Engineer: The target is a bacterial MaoC family dehydratase: MADKSDIGRVGKPVKMRVEEGKIREFAKAIKDPNPLYVDEAAAKAERGGIMPPPTFLMTLAHWDDGEGQPHVKLDTRRILHGEQEFEFFKPIYAGDILTAVTKVTNVFEKSGGRGGTMTFVVMDTDFTNQKSEKVATARFTVIETGQAVAS

The starting nanobody, numbered sequentially along its chain, is: QVQLVESGGGLAQAGGSLRLSCAASGRTSILLTMAWFRQPPGKEREFVAAGSVKYRVRYYADSVKGRFTISRDNAKNTVYLQMNSLKPEDTAVYYCAAGRRPGWPYESYFDYWGQGTQVTVSS

This is the structural model for those sequences.
């Protein structure tokens, strides 16, 4: 079970390339027909280049070989996923190479009704571009319940 | 068809805090993004902060990250800008904006604008 001693655990850095083809595929999958995801000339004129949709950073998991998540002792039969949040500080463009580092930033408990005591593990992923600039942070929360969840 | 009304501006001392509010009315169901822009004296209007309607995605100008927080009250159709650790450089007219485009919040994404509220930060 996770506890406060897990705070500060860091996963292995994951490199992610922001590729135009992946942006196009992602935009189609979320049904966002904005031509600025595919029209390089228009995107360059309006905003300096092709940029991914805001939630594109969720595709980080496709670049993770399994070592990108901090090691935290969790029972997978008792796991729920909480909210995911994104903060952007600089534009991200097609062609960027992002280095993502995930760290456990908080662990706390709440009393749950049917779930018993619930343990919340908050993880922040910082994205840094090829110029060593922090461009975004993603936060997600994993919840371990006091009883097994349905599989 | 959408109206935006800012409030909460005023005078603050350096290091202080202010909270701006922007109430949206009218046909608000078409909005995807709400934002704050500011125009410092003698300068062009610049982006400050924005959030999606769901507020799971937020954007901040580099100059305000860690100091300003955007949030939304969905029941009141109101967006807030909590401004902490204010600096004299934050002195500007602050504008609320709303639009239908996601992504980095360029000014061209916003179809609706408020009249602005003055924020003055003294040293």
């Amino acid at each position: 079970m996770a506890d406060k001693s897990d705070i500060g655990r860091v996963g292995k850095p994951v490199k992610m390339r922001v590729e135009e083809g992946k942006i196009r595929e992602f935009a189609k999958a979320i049904k966002d027909p904005n031509p600025l995801y595919v029209d390089e000339a228009a995107a360059k004129a309006e905003r300096g280049g092709i940029m991914p949709p805001p939630t594109f950073l969720m595709t980080l998991a496709h670049w993770d070989d399994g070592e990108g998540q901090p090691h935290v002792k969790l029972d997978t039969r008792r796991i729920l996923h909480g909210e995911q949040e994104f903060e952007f500080f600089k534009p991200i463009y097609a062609g960027d190479i992002l280095t993502a580092v995930t760290k456990v930033t908080n662990v706390f408990e709440k009393s749950g009704g049917r779930g018993g005591t619930m343990t919340f593990v908050v993880m922040d992923t910082d994205f840094t571009n090829q110029k060593s600039e922090k461009v975004a942070t993603a936060r997600f929360t994993v919840i371990e319940t006091g009883q097994a969840v349905a599989s | 068809q959408v109206q935006l009304v800012e409030s909460g501006g005023g005078l603050a001392q350096a290091g202080g805090s202010l909270r701006l509010s922007c109430a949206a009315s009218g046909r608000t169901s078409i909005l995807l993004t709400m934002a704050w822009f500011r125009q410092p004296p003698g300068k062009e209007r610049e982006f400050v902060a924005a959030g999606s309607v769901k507020y799971r995605v937020r954007y901040y100008a580099d100059s305000v990250k860690g100091r300003f927080t955007i949030s939304r009250d969905n029941a009141k159709n109101t967006v807030y800008l909590q401004m902490n650790s204010l600096k004299p450089e934050d002195t500007a007219v602050y504008y609320c904006a709303a639009g239908r485009r996601p992504g980095w919040p360029y000014e061209s994404y916003f179809d609706y604008w408020g009249q602005g509220t003055q924020v003055t930060v003294s040293s």

Analyst: All structures and binding effects here are computed predictions, not measurements.

Engineer: What does S108R do in the binder's CDR3?

Analyst: It ranks far lower than the start. The serine only grazes target E46, and with arginine the binder has no reliable placement, so the contacts offer no explanation.

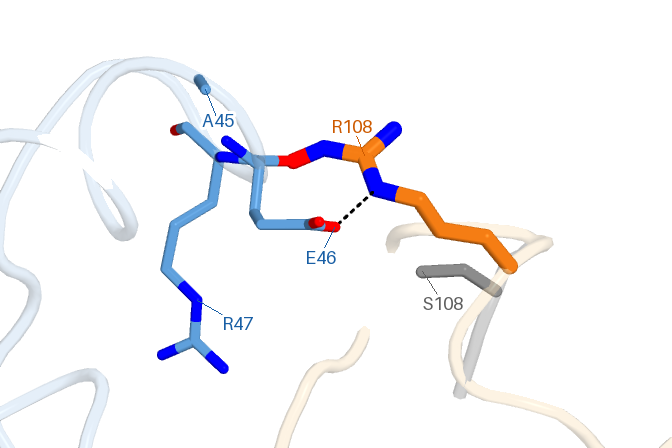
S108R near target A45, E46 and R47, with the old side chain gray, the new one orange and target residues blue. Each close-up shows one of several predicted models, with close polar atoms joined by dashes; the text counts only contacts that most of the models share.

Engineer: And the smaller substitution S108A?

Analyst: Also far lower, with an uncertain binding mode. The serine's marginal contact with target E46 does not account for this. The start remains the current lead.

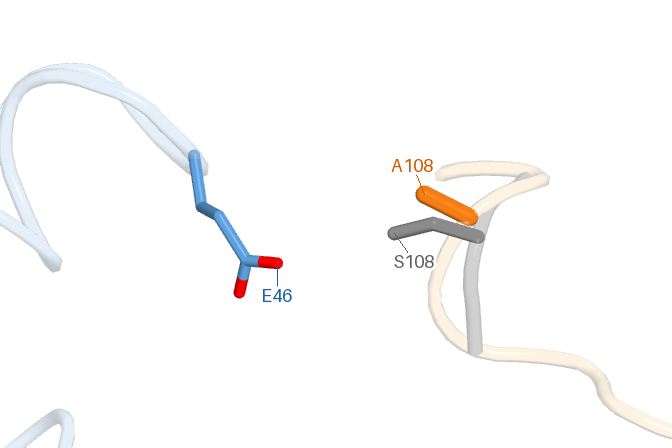
S108A beside target E46.

Engineer: What about G103E in the same loop?

Analyst: This candidate ranks higher and becomes the current lead. Glycine hardly reaches target P54, whereas glutamate hydrogen-bonds to target N34 and Y37, rests against Y37 and forms a salt bridge with R47. Those gains apparently outweigh the like charge of nearby target D32.

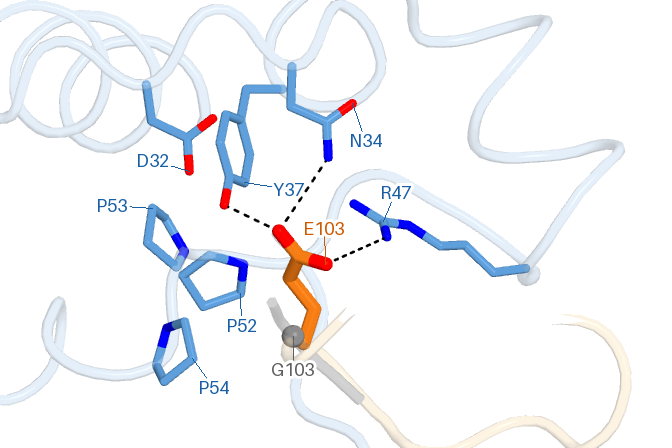
G103E among target D32, N34, Y37 and R47.

Engineer: On that background, how does R58K+P102V+Y109D fare?

Analyst: It ranks higher, and all three carry forward. In CDR2, K58 keeps the backbone hydrogen bonds to target F86 and F88. In CDR3, V102 loosens proline's contact with target P54, while D109 trades a hydrogen bond to target E46 for a salt bridge with R47, despite E46's like charge. Binder Y55 also settles against target P54 and T55, and binder E103 loses its salt bridge. No single substitution can take the credit.

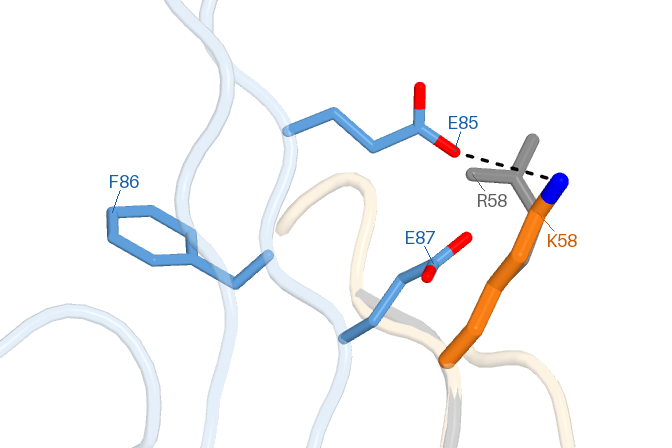
R58K beside target E85, F86 and E87.

Engineer: What if Y106F removes a hydroxyl from CDR3?

Analyst: The candidate ranks higher and takes over as the current lead. The hydrogen bond to target Y93 goes, but the ring stays against target R47 and now meets M51, as does binder W104. Nonpolar contact seems more useful here than that hydrogen bond.

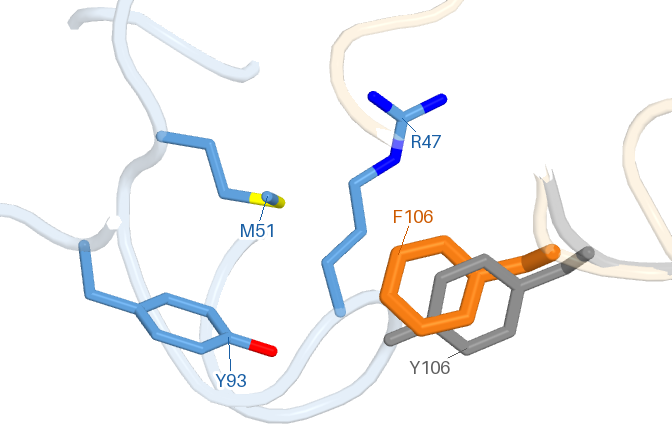
Y106F with target R47, M51 and Y93.

Engineer: How about W104H nearby?

Analyst: That ranks far lower. Tryptophan spreads across target M51, F88, F89, K90 and P91. Of these, histidine keeps only K90 and P91, while adding a backbone hydrogen bond to target R47. The smaller, more polar ring probably cannot cover this largely hydrophobic patch.

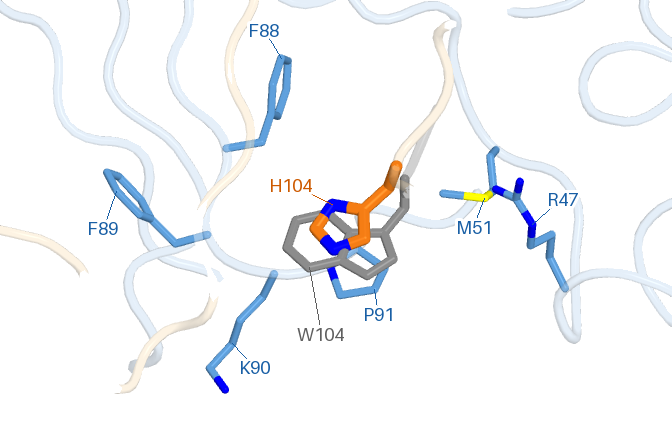
W104H with target R47, M51 and F88 through P91.

Engineer: In CDR2, what comes of R56D+Y59R?

Analyst: A far lower ranking, and no dependable model of the complex. In the current lead, binder R56 forms a salt bridge with target E83, and binder Y59 lies against target F88. An acid facing acids could hurt, as could a charge beside that phenyl ring, but the pair does not separate them.

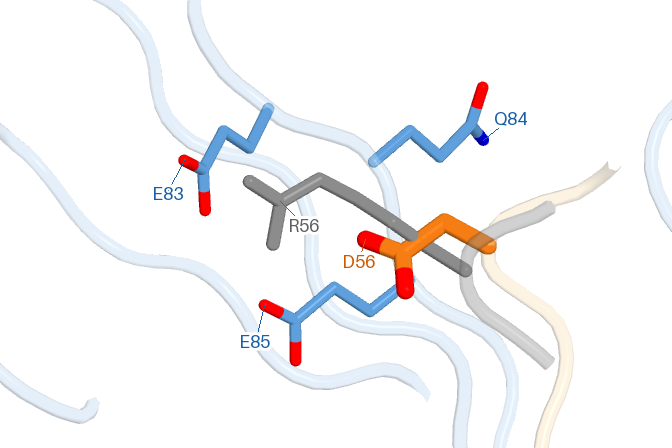
R56D near target E83, Q84 and E85.

Engineer: And R56H alone?

Analyst: It ranks lower. Histidine preserves the backbone hydrogen bond to target F86 and the contacts with E83 and E85, but the salt bridge to E83 becomes a hydrogen bond. This acidic stretch appears to prefer a full positive charge.

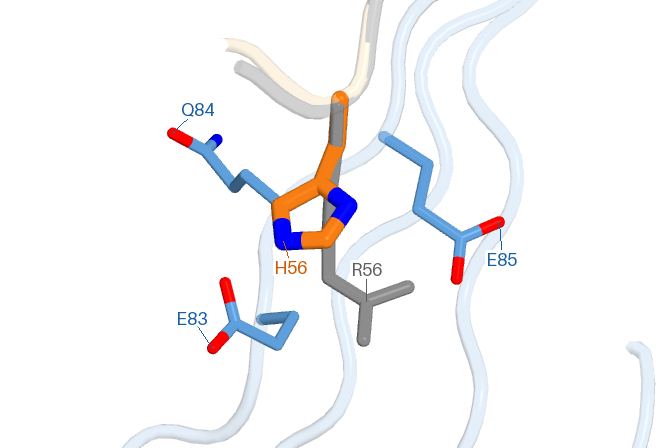
R56H near target E83, Q84 and E85.

Engineer: What does Y59T do by itself?

Analyst: It ranks far lower, and the binder's position becomes uncertain. Threonine is plausibly too short to replace the tyrosine ring against target F88.

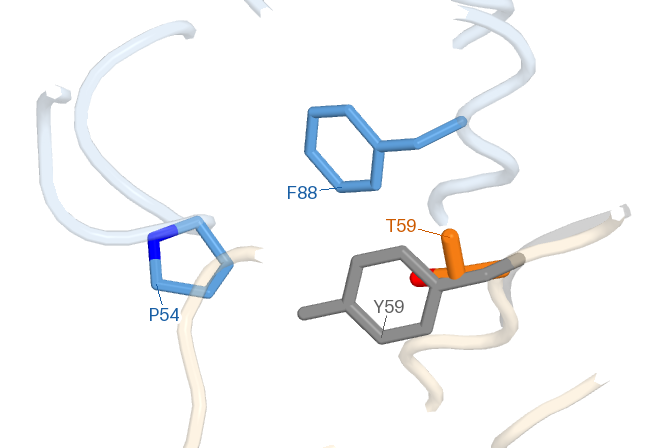
Y59T beside target P54 and F88.

Engineer: How does V57I+S108R compare?

Analyst: Higher, so both substitutions join the current lead. In CDR2, I57 meets the same target residues as valine, P54, F86 and F88, with a little more hydrophobic bulk. Binder S108 has no stable contact, whereas R108 lies along target E46 and hydrogen-bonds to its backbone. Since S108R alone ranks far lower on the starting design, its effect may depend on the surrounding substitutions. Neither change is isolated here.

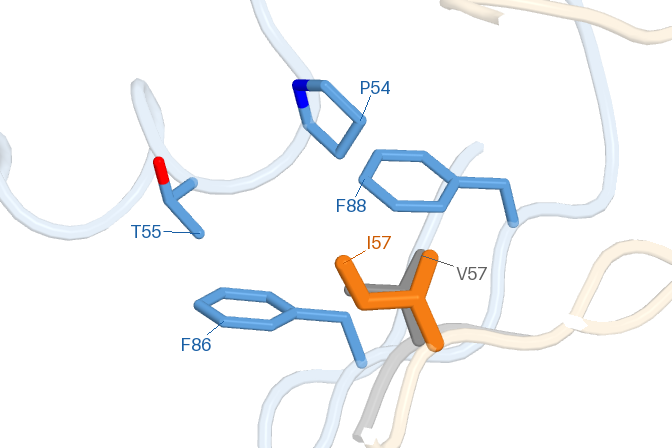
V57I among target P54, T55, F86 and F88.

Engineer: Back in CDR3, what about W104Q?

Analyst: This one ranks far lower, without a trustworthy bound arrangement. Flexible, polar glutamine presumably cannot replace the broad indole surface over target M51 and F88 through P91.

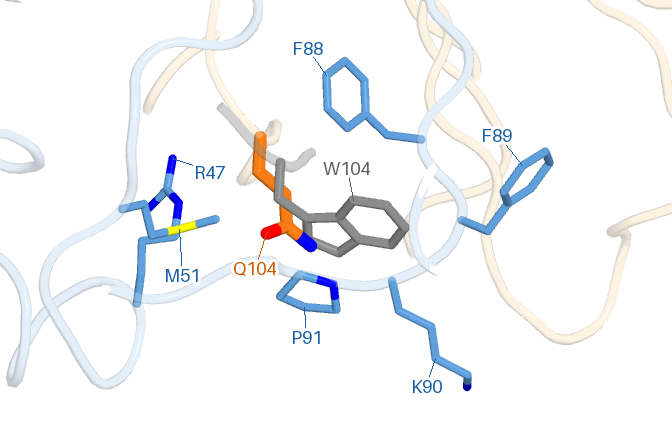
W104Q with target R47, M51 and F88 through P91.

Engineer: What happens with K58F?

Analyst: It ranks about level, so lysine stays. Phenylalanine adds contact with target E85 and E87, while binder I57 loses touch with target F86. Position 58 keeps its backbone hydrogen bonds to target F86 and F88, suggesting that its main chain matters more than its side chain.

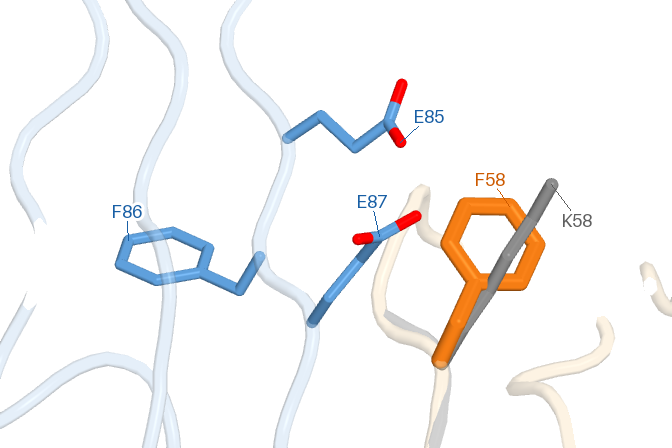
K58F beside target E85, F86 and E87.

Engineer: And K58R+Y59Q+D109E?

Analyst: Together they rank far lower. That is despite new salt bridges from binder R58 to target E85 and E87, and from binder E109 to target R47. Binder Q59 still touches target F88, but binder E103 no longer rests against target Y37 and M51. Losing the ring at 59 would fit the Y59T result, though the cause is not isolated.

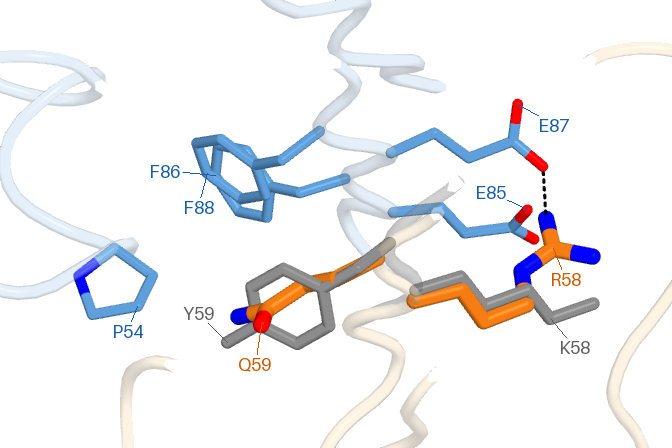
K58R+Y59Q with target P54 and E85 through F88.

Engineer: Where does K58N+E103P+W104F land?

Analyst: Far lower than the current lead. Binder N58 retains the backbone bonds. P103 touches target L36, Y37 and M51 but gives up glutamate's hydrogen bond to Y37 and salt bridge with R47. Binder F104 still covers target F88 through P91, yet both it and binder F106 lose target M51. Either CDR3 change could contribute.

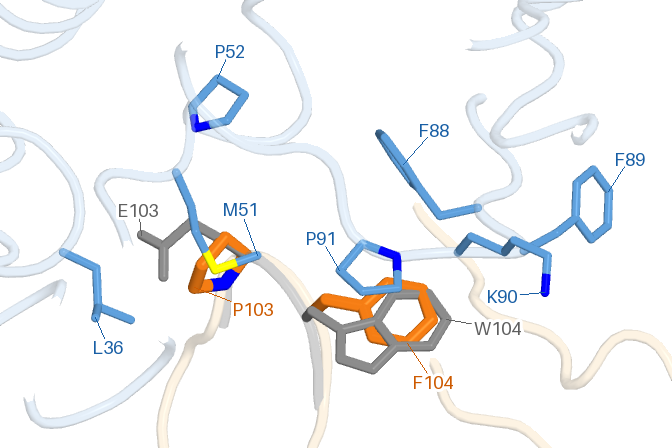
E103P+W104F with target L36, M51 and F88 through P91.

Engineer: What about K58R+W104V?

Analyst: The pair ranks far lower, and no convincing complex emerges. Earlier leads tolerate arginine at 58, so shrinking the binder's tryptophan to valine is the likelier cause.

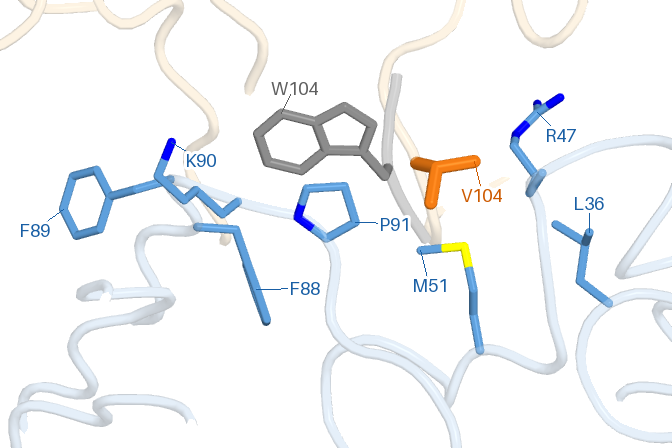
W104V with target M51 and F88 through P91.

Engineer: How does R56Y+E103Y do?

Analyst: It ranks far lower too. Binder Y56 hydrogen-bonds to target E83 in place of the salt bridge. Binder Y103 leans on target L36, abandoning Y37, M51 and R47. Losing charge pairing in both loops may explain the drop.

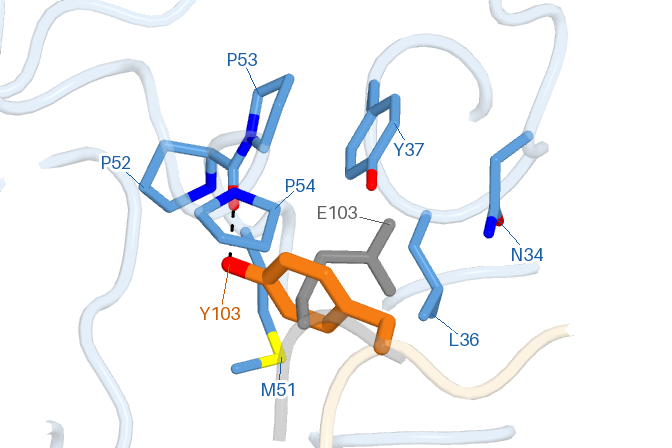
E103Y among target N34, L36, Y37 and M51.

Engineer: What is the effect of F106H?

Analyst: A lower ranking. Phenylalanine sits against target R47 and M51, whereas histidine only skims R47, and binder E103 also loses target M51. A nonpolar ring seems better suited here.

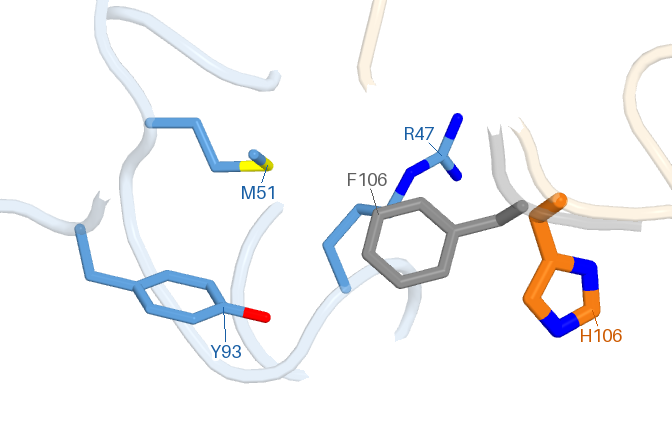
F106H with target R47, M51 and Y93.

Engineer: And E103G+F106E?

Analyst: That candidate ranks lower. Binder E106 gains a salt bridge with target R47, but G103 gives up its own, along with the hydrogen bond to target Y37. Binder positions 103, 104 and 106 all lose target M51, which the new charge pair apparently cannot offset.

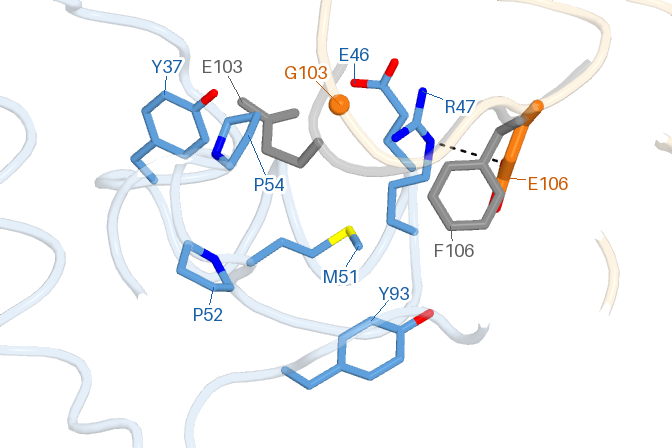
E103G+F106E among target Y37, R47, M51 and Y93.

Engineer: Which design is best overall?

Analyst: The one carrying V57I+R58K+P102V+G103E+Y106F+S108R+Y109D. It ranks far higher than the start, and its interface is predicted with confidence: QVQLVESGGGLAQAGGSLRLSCAASGRTSILLTMAWFRQPPGKEREFVAAGSVKYRIKYYADSVKGRFTISRDNAKNTVYLQMNSLKPEDTAVYYCAAGRRVEWPFERDFDYWGQGTQVTVSS

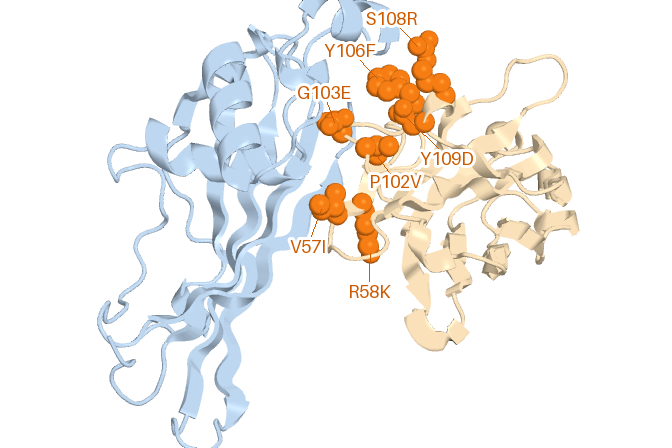
The final complex, with the target pale blue, the binder pale orange and side chains that differ from the start as orange spheres.

Engineer: What does this target want from a binder?

Analyst: The predictions favor backbone pairing of binder positions 56, 58 and 60 with the target strand at F86 and F88. Along that stretch, they prefer arginine at 56 facing target E83, a branched hydrophobic residue at 57, and tyrosine at 59 against target F88. The side chain at 58 is more permissive.

In CDR3, they favor glutamate at 103 for target Y37 and R47, tryptophan at 104 across target M51 and F88 through P91, and phenylalanine at 106 against target R47 and M51. Arginine at 108 can reach target E46, but its value appears to depend on context.

They argue against smaller or more polar replacements at binder positions 59, 104 and 106, against removing the charges at 56 and 103, and against gaining salt bridges at the expense of aromatic contact.